# Substitutions in a minibinder against an HNH domain-containing protein

The target is an HNH domain-containing protein from Salinivirgaceae.

Target sequence: MNNFKCPKCDAYLNICDQIVLAAENEIGQHGLILLHQELGNYTVDFHEKFNVTQGEKLKLYCPACHKNLTSHKTDELAHIVMEDEDGTPFEIHFSKTKGEEATYKIEGKSVEYYGISHPKYLNFFNLSAIK

Starting binder sequence: MNEKEILFLKILLLEPKRIEEFSDSDWIEIFGKVMGEDFEKDARRSLKEGKVKSFDEYINFLLKKAQ

Predicted starting complex, target first:
Amino acid sequence: MNNFKCPKCDAYLNICDQIVLAAENEIGQHGLILLHQELGNYTVDFHEKFNVTQGEKLKLYCPACHKNLTSHKTDELAHIVMEDEDGTPFEIHFSKTKGEEATYKIEGKSVEYYGISHPKYLNFFNLSAIK
Amino acid sequence: MNEKEILFLKILLLEPKRIEEFSDSDWIEIFGKVMGEDFEKDARRSLKEGKVKSFDEYINFLLKKAQ
Repeated sequence: MNNFKCPKCDAYLNICDQIVLAAENEIGQHGLILLHQELGNYTVDFHEKFNVTQGEKLKLYCPACHKNLTSHKTDELAHIVMEDEDGTPFEIHFSKTKGEEATYKIEGKSVEYYGISHPKYLNFFNLSAIK
Repeated sequence: MNEKEILFLKILLLEPKRIEEFSDSDWIEIFGKVMGEDFEKDARRSLKEGKVKSFDEYINFLLKKAQ
């Protein structure tokens, strides 16, 4: 079973089969967003009072330390840590935009990508340096 | 309860001040999506039967039992 952690405070972000993040939608409402922990599975859930519409860019925070999870790679992505069953850490960067299916799993110089929108942000992960 | 469930409950004792729009029922609904249907049923029963006065009190009760 993979574990997911905040890159700032090391708190676990996943429980059962979901990753739980604090979020703010574009109209300033706060809530929780529930992401599926399986990379490439873009199932999302949330309470109806905290509504997220297709194409909306969220602000995402660690629910434990409440630090902003924006990736240093680009303002369009969030960044969390994944540990596999052996304890090997990976950087996980994924789109903060509802409906945009782009995820990048990084170990050192190695990048694995998921989702139909993955081409959109590939240039931020040093793939062009391979040429 | 396992260590991740305990941490999750502790985290969500902090969020009510940031998410003022959520009632106890709203919190039970979102926790039910994470913790499962049995959790939701037990929380609602505990409030209905007056064993706890609020969702926060229910979470504190569970955390005490986990110690």

All structures and binding effects described here are predicted by computation and have not been measured.

## Trial 1

E5I, R18S and E21Y together give a large predicted loss against the starting design. In the binder's first helix, E5 packs against target I15 and R18 against target H66, while loop residue E21 only grazes target K49. The variant cannot be placed reliably, though serine is probably too short to replace arginine. The starting design remains the running best.

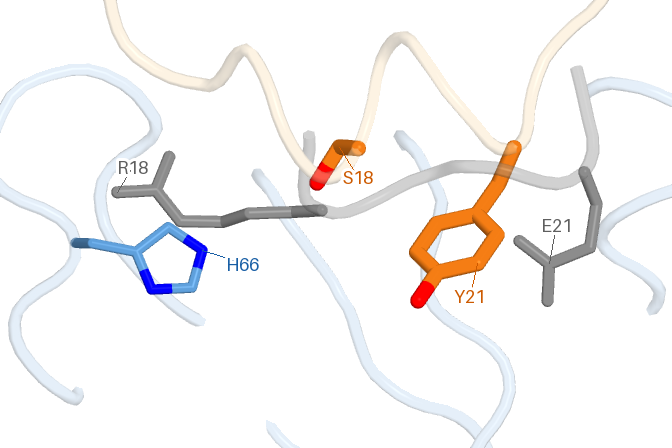
Binder E21Y and R18S, overlaid on the earlier pose, with target H66; old side chains are gray, new ones orange and target residues blue. The close-ups each come from a single predicted structure, whose polar contacts are dashed; a bond that most other predictions lack is treated as absent in the text.

## Trial 2

E15A, D38K and F61Y are predicted to improve binding greatly, and all are carried forward. Binder E15, in helix 1, brushes target A22, P63 and H66, whereas alanine makes no stable contact. Positions 38 and 61, in helices 3 and 4, have none before or after, and binder I30 loses its packing against target L34 and F46. The contacts do not explain the gain, although removing a charge beside a partly nonpolar surface may help.

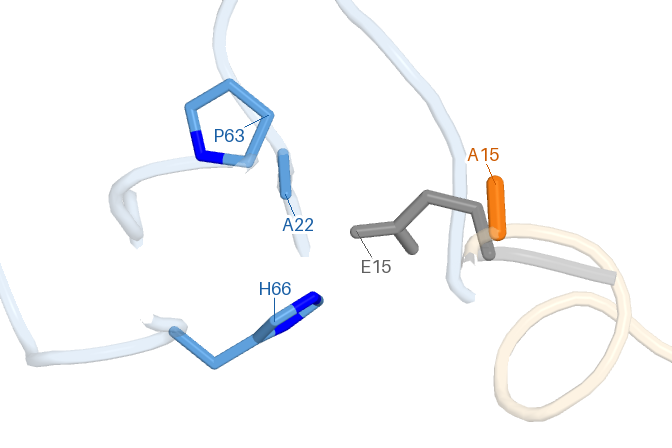
Binder E15A with target A22, P63 and H66.

## Trial 3

E29D with K38G produces a large predicted loss against the new running best. Binder E29, in helix 2, hydrogen-bonds to and packs against target H47, which the shorter aspartate hardly reaches. Binder I19 also loses contact with target L32. Position 38 stays off the interface, but glycine could loosen helix 3, so either substitution may be responsible.

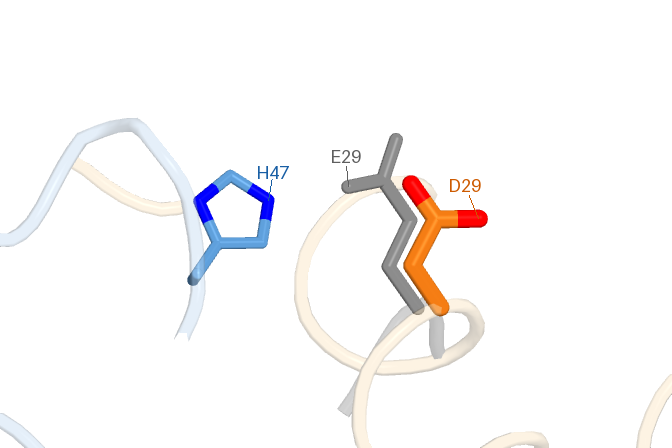
Binder E29D with target H47.

## Trial 4

R18K, E29A and K33P are predicted to impair binding severely, leaving no dependable model of the complex. In the running best, R18 hydrogen-bonds to target H66, and K33 packs against target L34 and forms a salt bridge with target D45. Alanine cannot supply E29's hydrogen bond, while proline removes K33's charge and probably distorts helix 2.

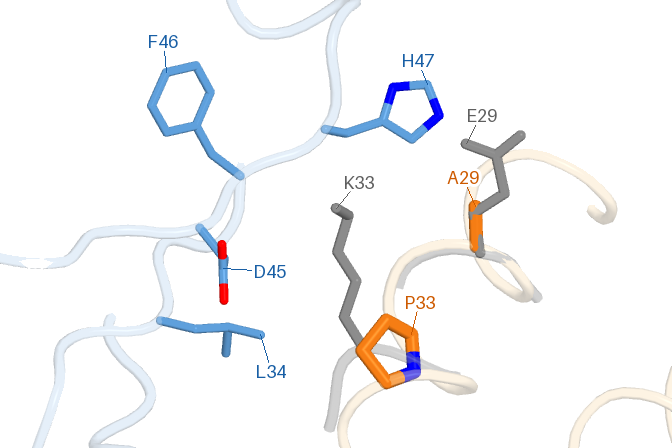
Binder K33P and E29A with target L34, D45, F46 and H47.

## Trial 5

Combining F8I, I11T and D26E brings a large predicted loss and an uncertain binding position. On helix 1, F8 covers target I15 and V20, and I11 rests on target P63; both replacements offer less nonpolar surface. On helix 2, D26 hydrogen-bonds to target H47 and pairs with target K49, an arrangement that the longer glutamate may fit poorly.

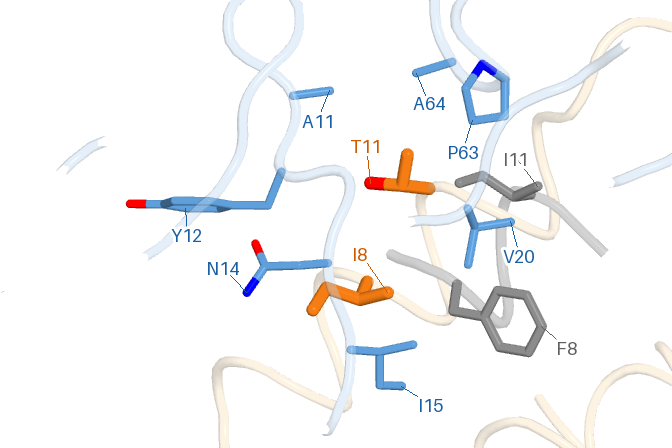
Binder F8I and I11T with target residues including I15, V20 and P63.

## Trial 6

With K4L, D26A and E29R, predicted binding falls sharply and no convincing pose emerges. K4, early in helix 1, hydrogen-bonds to target N3 and lies against target Y12 and N14. Leucine's side chain cannot make that bond. The other substitutions remove both carboxylates that engage target H47, along with the salt bridge to target K49.

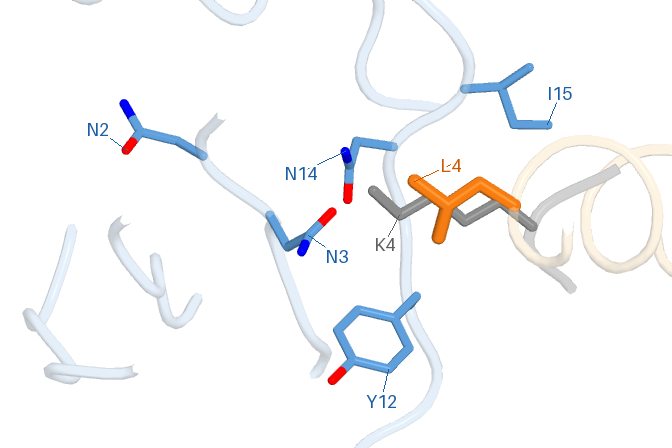
Binder K4L with target N2, N3, Y12, N14 and I15.

## Trial 7

I19G and A66V lead to a large predicted loss, with the binder's placement unresolved. I19, in the loop after helix 1, packs against target H30, G31 and L32, while binder A66 in helix 4 has no lasting target contact. Glycine removes the packing side chain and makes the loop more flexible, so it is the likelier cause.

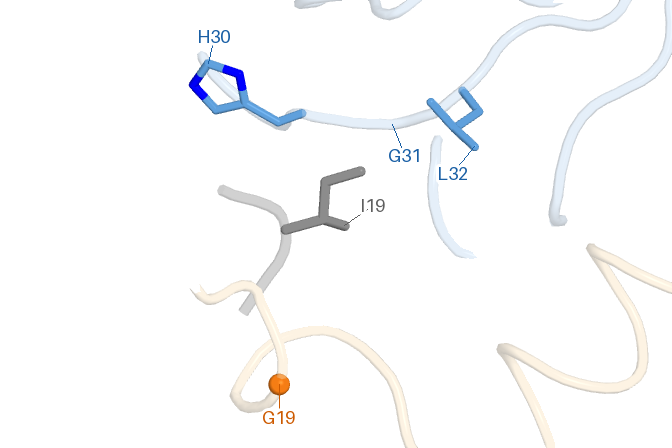
Binder I19G, overlaid on the earlier pose, with target H30, G31 and L32.

## Trial 8

K4Y, I19M and E21K are predicted to impair binding strongly, and the model settles on no clear pose. Tyrosine puts a rigid ring where lysine reaches target N3, and methionine lacks the branched shape that sits against target H30 to L32. E21 only skims target Q29, H30 and K49, but a lysine there could repel K49.

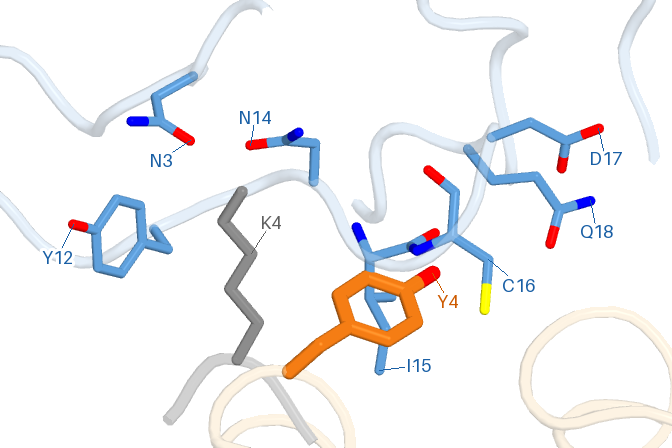
Binder K4Y, overlaid on the earlier pose, with target residues including N3, Y12 and N14.

## Trial 9

A large predicted loss follows L7R, I19G and E29D, with no trustworthy view of the new contacts. L7, on helix 1, packs against target A11 and Y12, so arginine would bring charge to a largely nonpolar contact. The other substitutions, each seen in an earlier loss, cut back the side chains facing target H30 to L32 and H47.

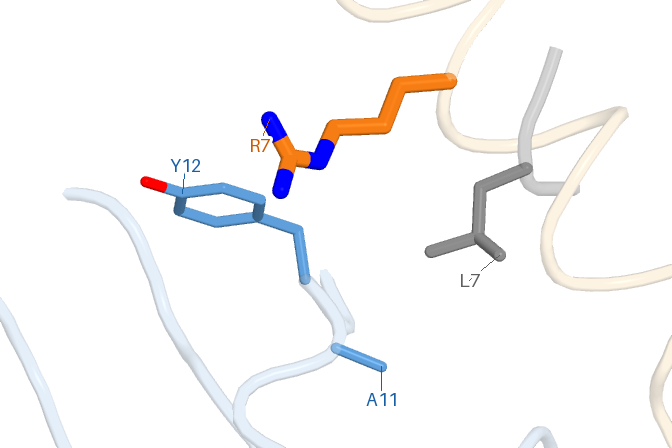
Binder L7R with target A11 and Y12.

## Trial 10

F8L, F22I and E29R also give a large predicted loss without a well-defined complex. Binder F8 lies on target I15 and V20, and loop residue F22 on target H47 and K49. Smaller aliphatic side chains may cover these surfaces less fully than aromatic rings. Arginine also reverses the charge beside target H47.

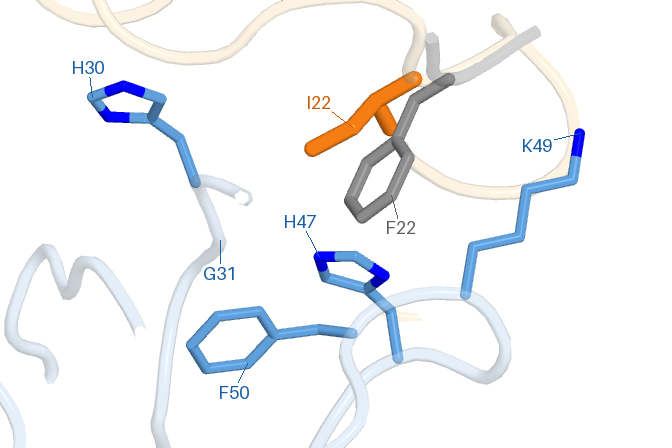
Binder F22I with target H30, G31, H47, K49 and F50.

## Trial 11

The set E3Q, E29M and K33Q is predicted to impair binding greatly, and its pose is uncertain. E3, near the start of helix 1, packs against target Y12, which glutamine could plausibly still do. Methionine, however, is a poor hydrogen-bond partner for target H47, and neutral Q33 cannot form a salt bridge with target D45.

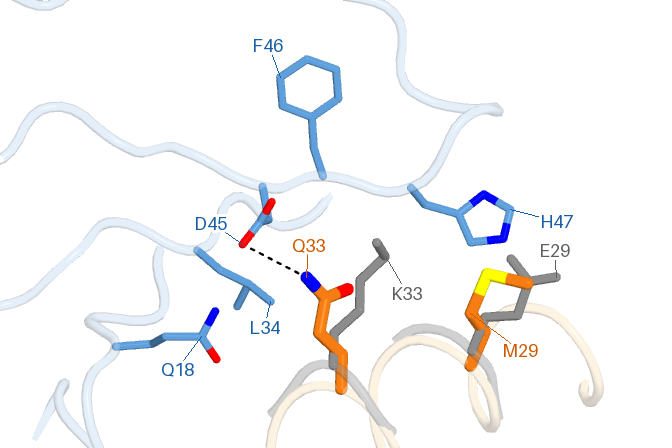
Binder K33Q and E29M with target residues including L34, D45 and H47.

## Trial 12

I11L, I19E and K33R cause a large predicted loss and cannot be modelled in a reliable pose. Leucine keeps a nonpolar group for target P63, and arginine keeps a positive charge for target D45, although both change shape. The greatest chemical change is I19E, which introduces a carboxylate where isoleucine meets target G31 and L32.

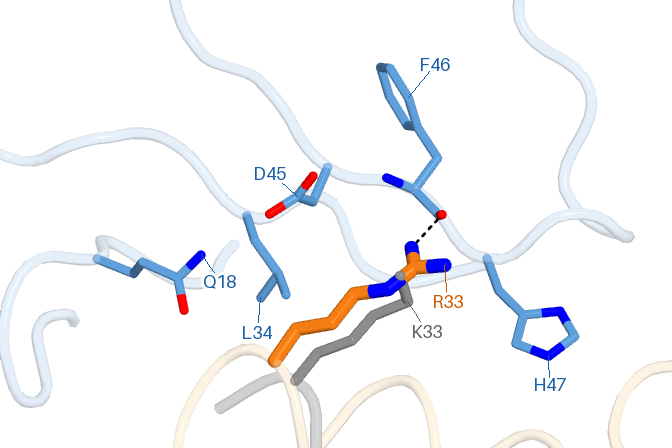
Binder K33R with target residues including L34 and D45.

## Trial 13

Together, K4Y, R18K and F22I are predicted to impair binding heavily, again without a clear pose. They alter side chains that hydrogen-bond to target N3 and H66 and remove the ring lying against target H47 and K49. Each appears in an earlier loss, but never alone, so their shares remain unknown.

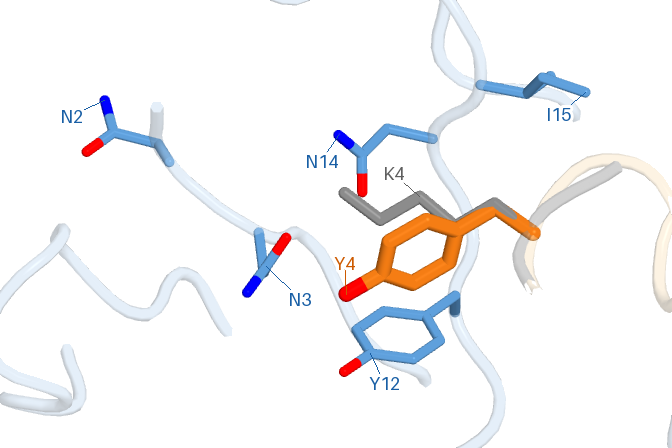
Binder K4Y, overlaid on the earlier pose, with target N2, N3, Y12, N14 and I15.

## Trial 14

For L7A, I11W and F22Q, the predicted loss is large and the bound arrangement is unclear. Alanine offers less surface to target A11 and Y12, tryptophan may crowd target P63, and glutamine replaces the aromatic contact with target H47 and K49. A poorer fit across these sites is a plausible explanation.

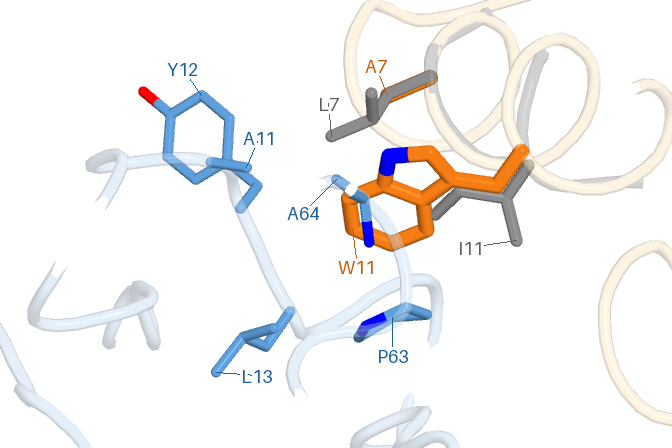
Binder I11W and L7A, overlaid on the earlier pose, with target A11, Y12, L13, P63 and A64.

## Trial 15

K4R with I19Q yields a large predicted loss. R4 retains the contacts with target N3 and Y12 and trades packing on target N14 for a hydrogen bond to its backbone. Q19 still meets target H30 and G31 but not L32. Binder V34 gains target V20, while binder E3 and L7 lose target Y12 and A11, respectively. These modest shifts do not readily explain so large a loss.

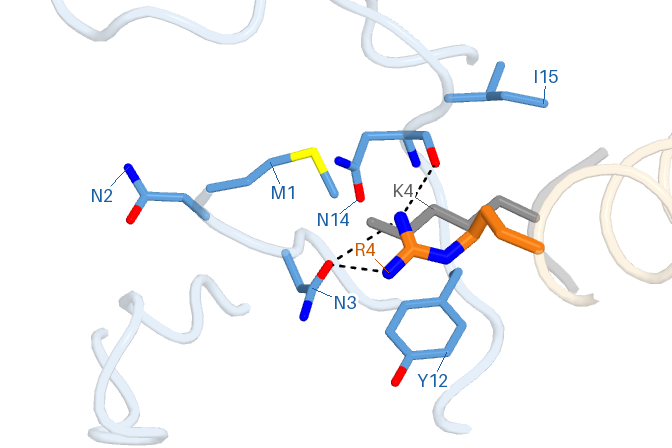
Binder K4R with target residues including N3, Y12 and N14.

## Trial 16

K4E and K33G give a clear, though more moderate, predicted loss. E4 gives up target N3 and Y12, hydrogen-bonding instead to target N14 and the C16 backbone and packing against target I15. G33 loses both the packing on target L34 and the salt bridge to D45.

Binder A15 gains target L32, but binder E3 and L7 again lose Y12 and A11, and D26 loses its hydrogen bond to target H47. The new contacts apparently do not compensate.

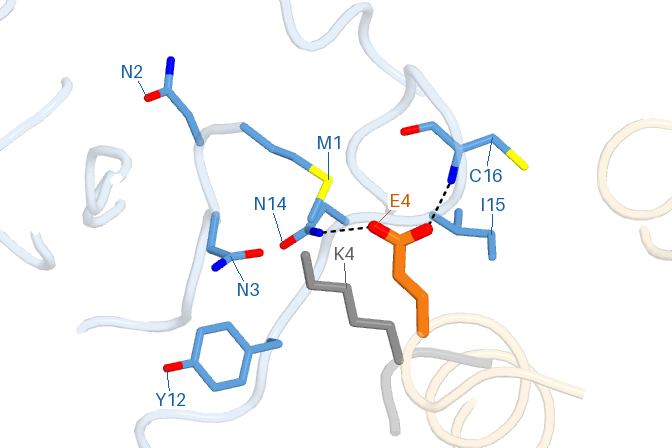
Binder K4E with target residues including N3, Y12, N14, I15 and C16.

## Trial 17

P16M and S54N are predicted to improve binding clearly, and both join the running best. Neither position, in helix 1 and a later loop respectively, holds a target contact before or after. Nearby, binder L14 gains packing on target A64, and binder A15 takes over target L32 from I19. Replacing proline may let helix 1 settle more closely, but the effect of S54N is not separated.

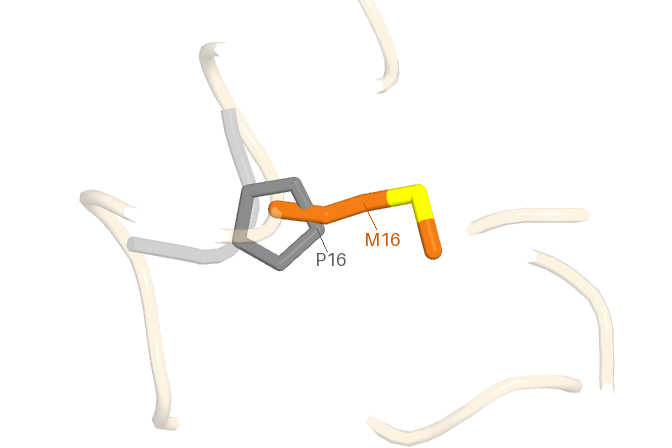
Binder P16M, with no target residue close enough to be drawn.

## Final design

The best design overall carries E15A, P16M, D38K, S54N and F61Y. It shows a large predicted gain over the start, and its interface is modelled with confidence.

Final binder sequence: MNEKEILFLKILLLAMKRIEEFSDSDWIEIFGKVMGEKFEKDARRSLKEGKVKNFDEYINYLLKKAQ

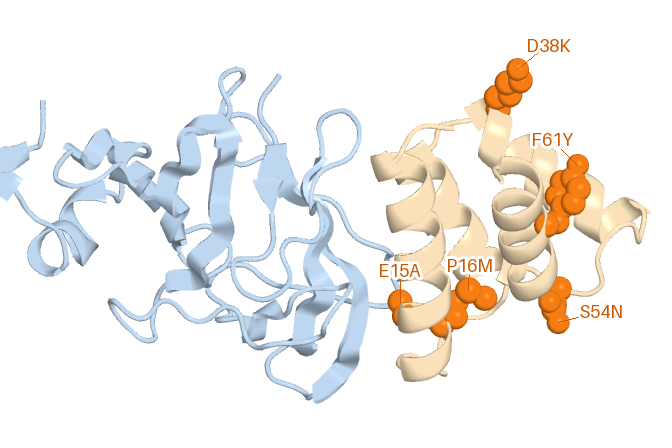
The final complex, with the target pale blue, the binder pale orange and side chains that differ from the start as orange spheres.

## What the predictions favor

The predictions favor a nonpolar face on binder helix 1: L7 against target A11 and Y12, aromatic F8 against I15 and V20, and I11 and L14 at the target's P63 and A64 patch, with a small A15 against L32. Long, positively charged K4 and R18 flank this face, meeting target N3 and H66. The following loop supplies branched I19 for target H30 and G31 and aromatic F22 for H47 and K49.

On helix 2, they favor acidic D26 and E29 at target H47, with D26 also pairing with target K49. Positively charged K33 suits target D45, and nonpolar V34 suits target I15 and L34.

Changes to avoid include shrinking or charging the packing residues, removing the charged pairings, and placing glycine or proline in the helices. Even sets with conservative interface substitutions give predicted losses, while both gains come from positions with little or no prior target contact. Because every trial combines substitutions, these preferences at individual positions remain inferences.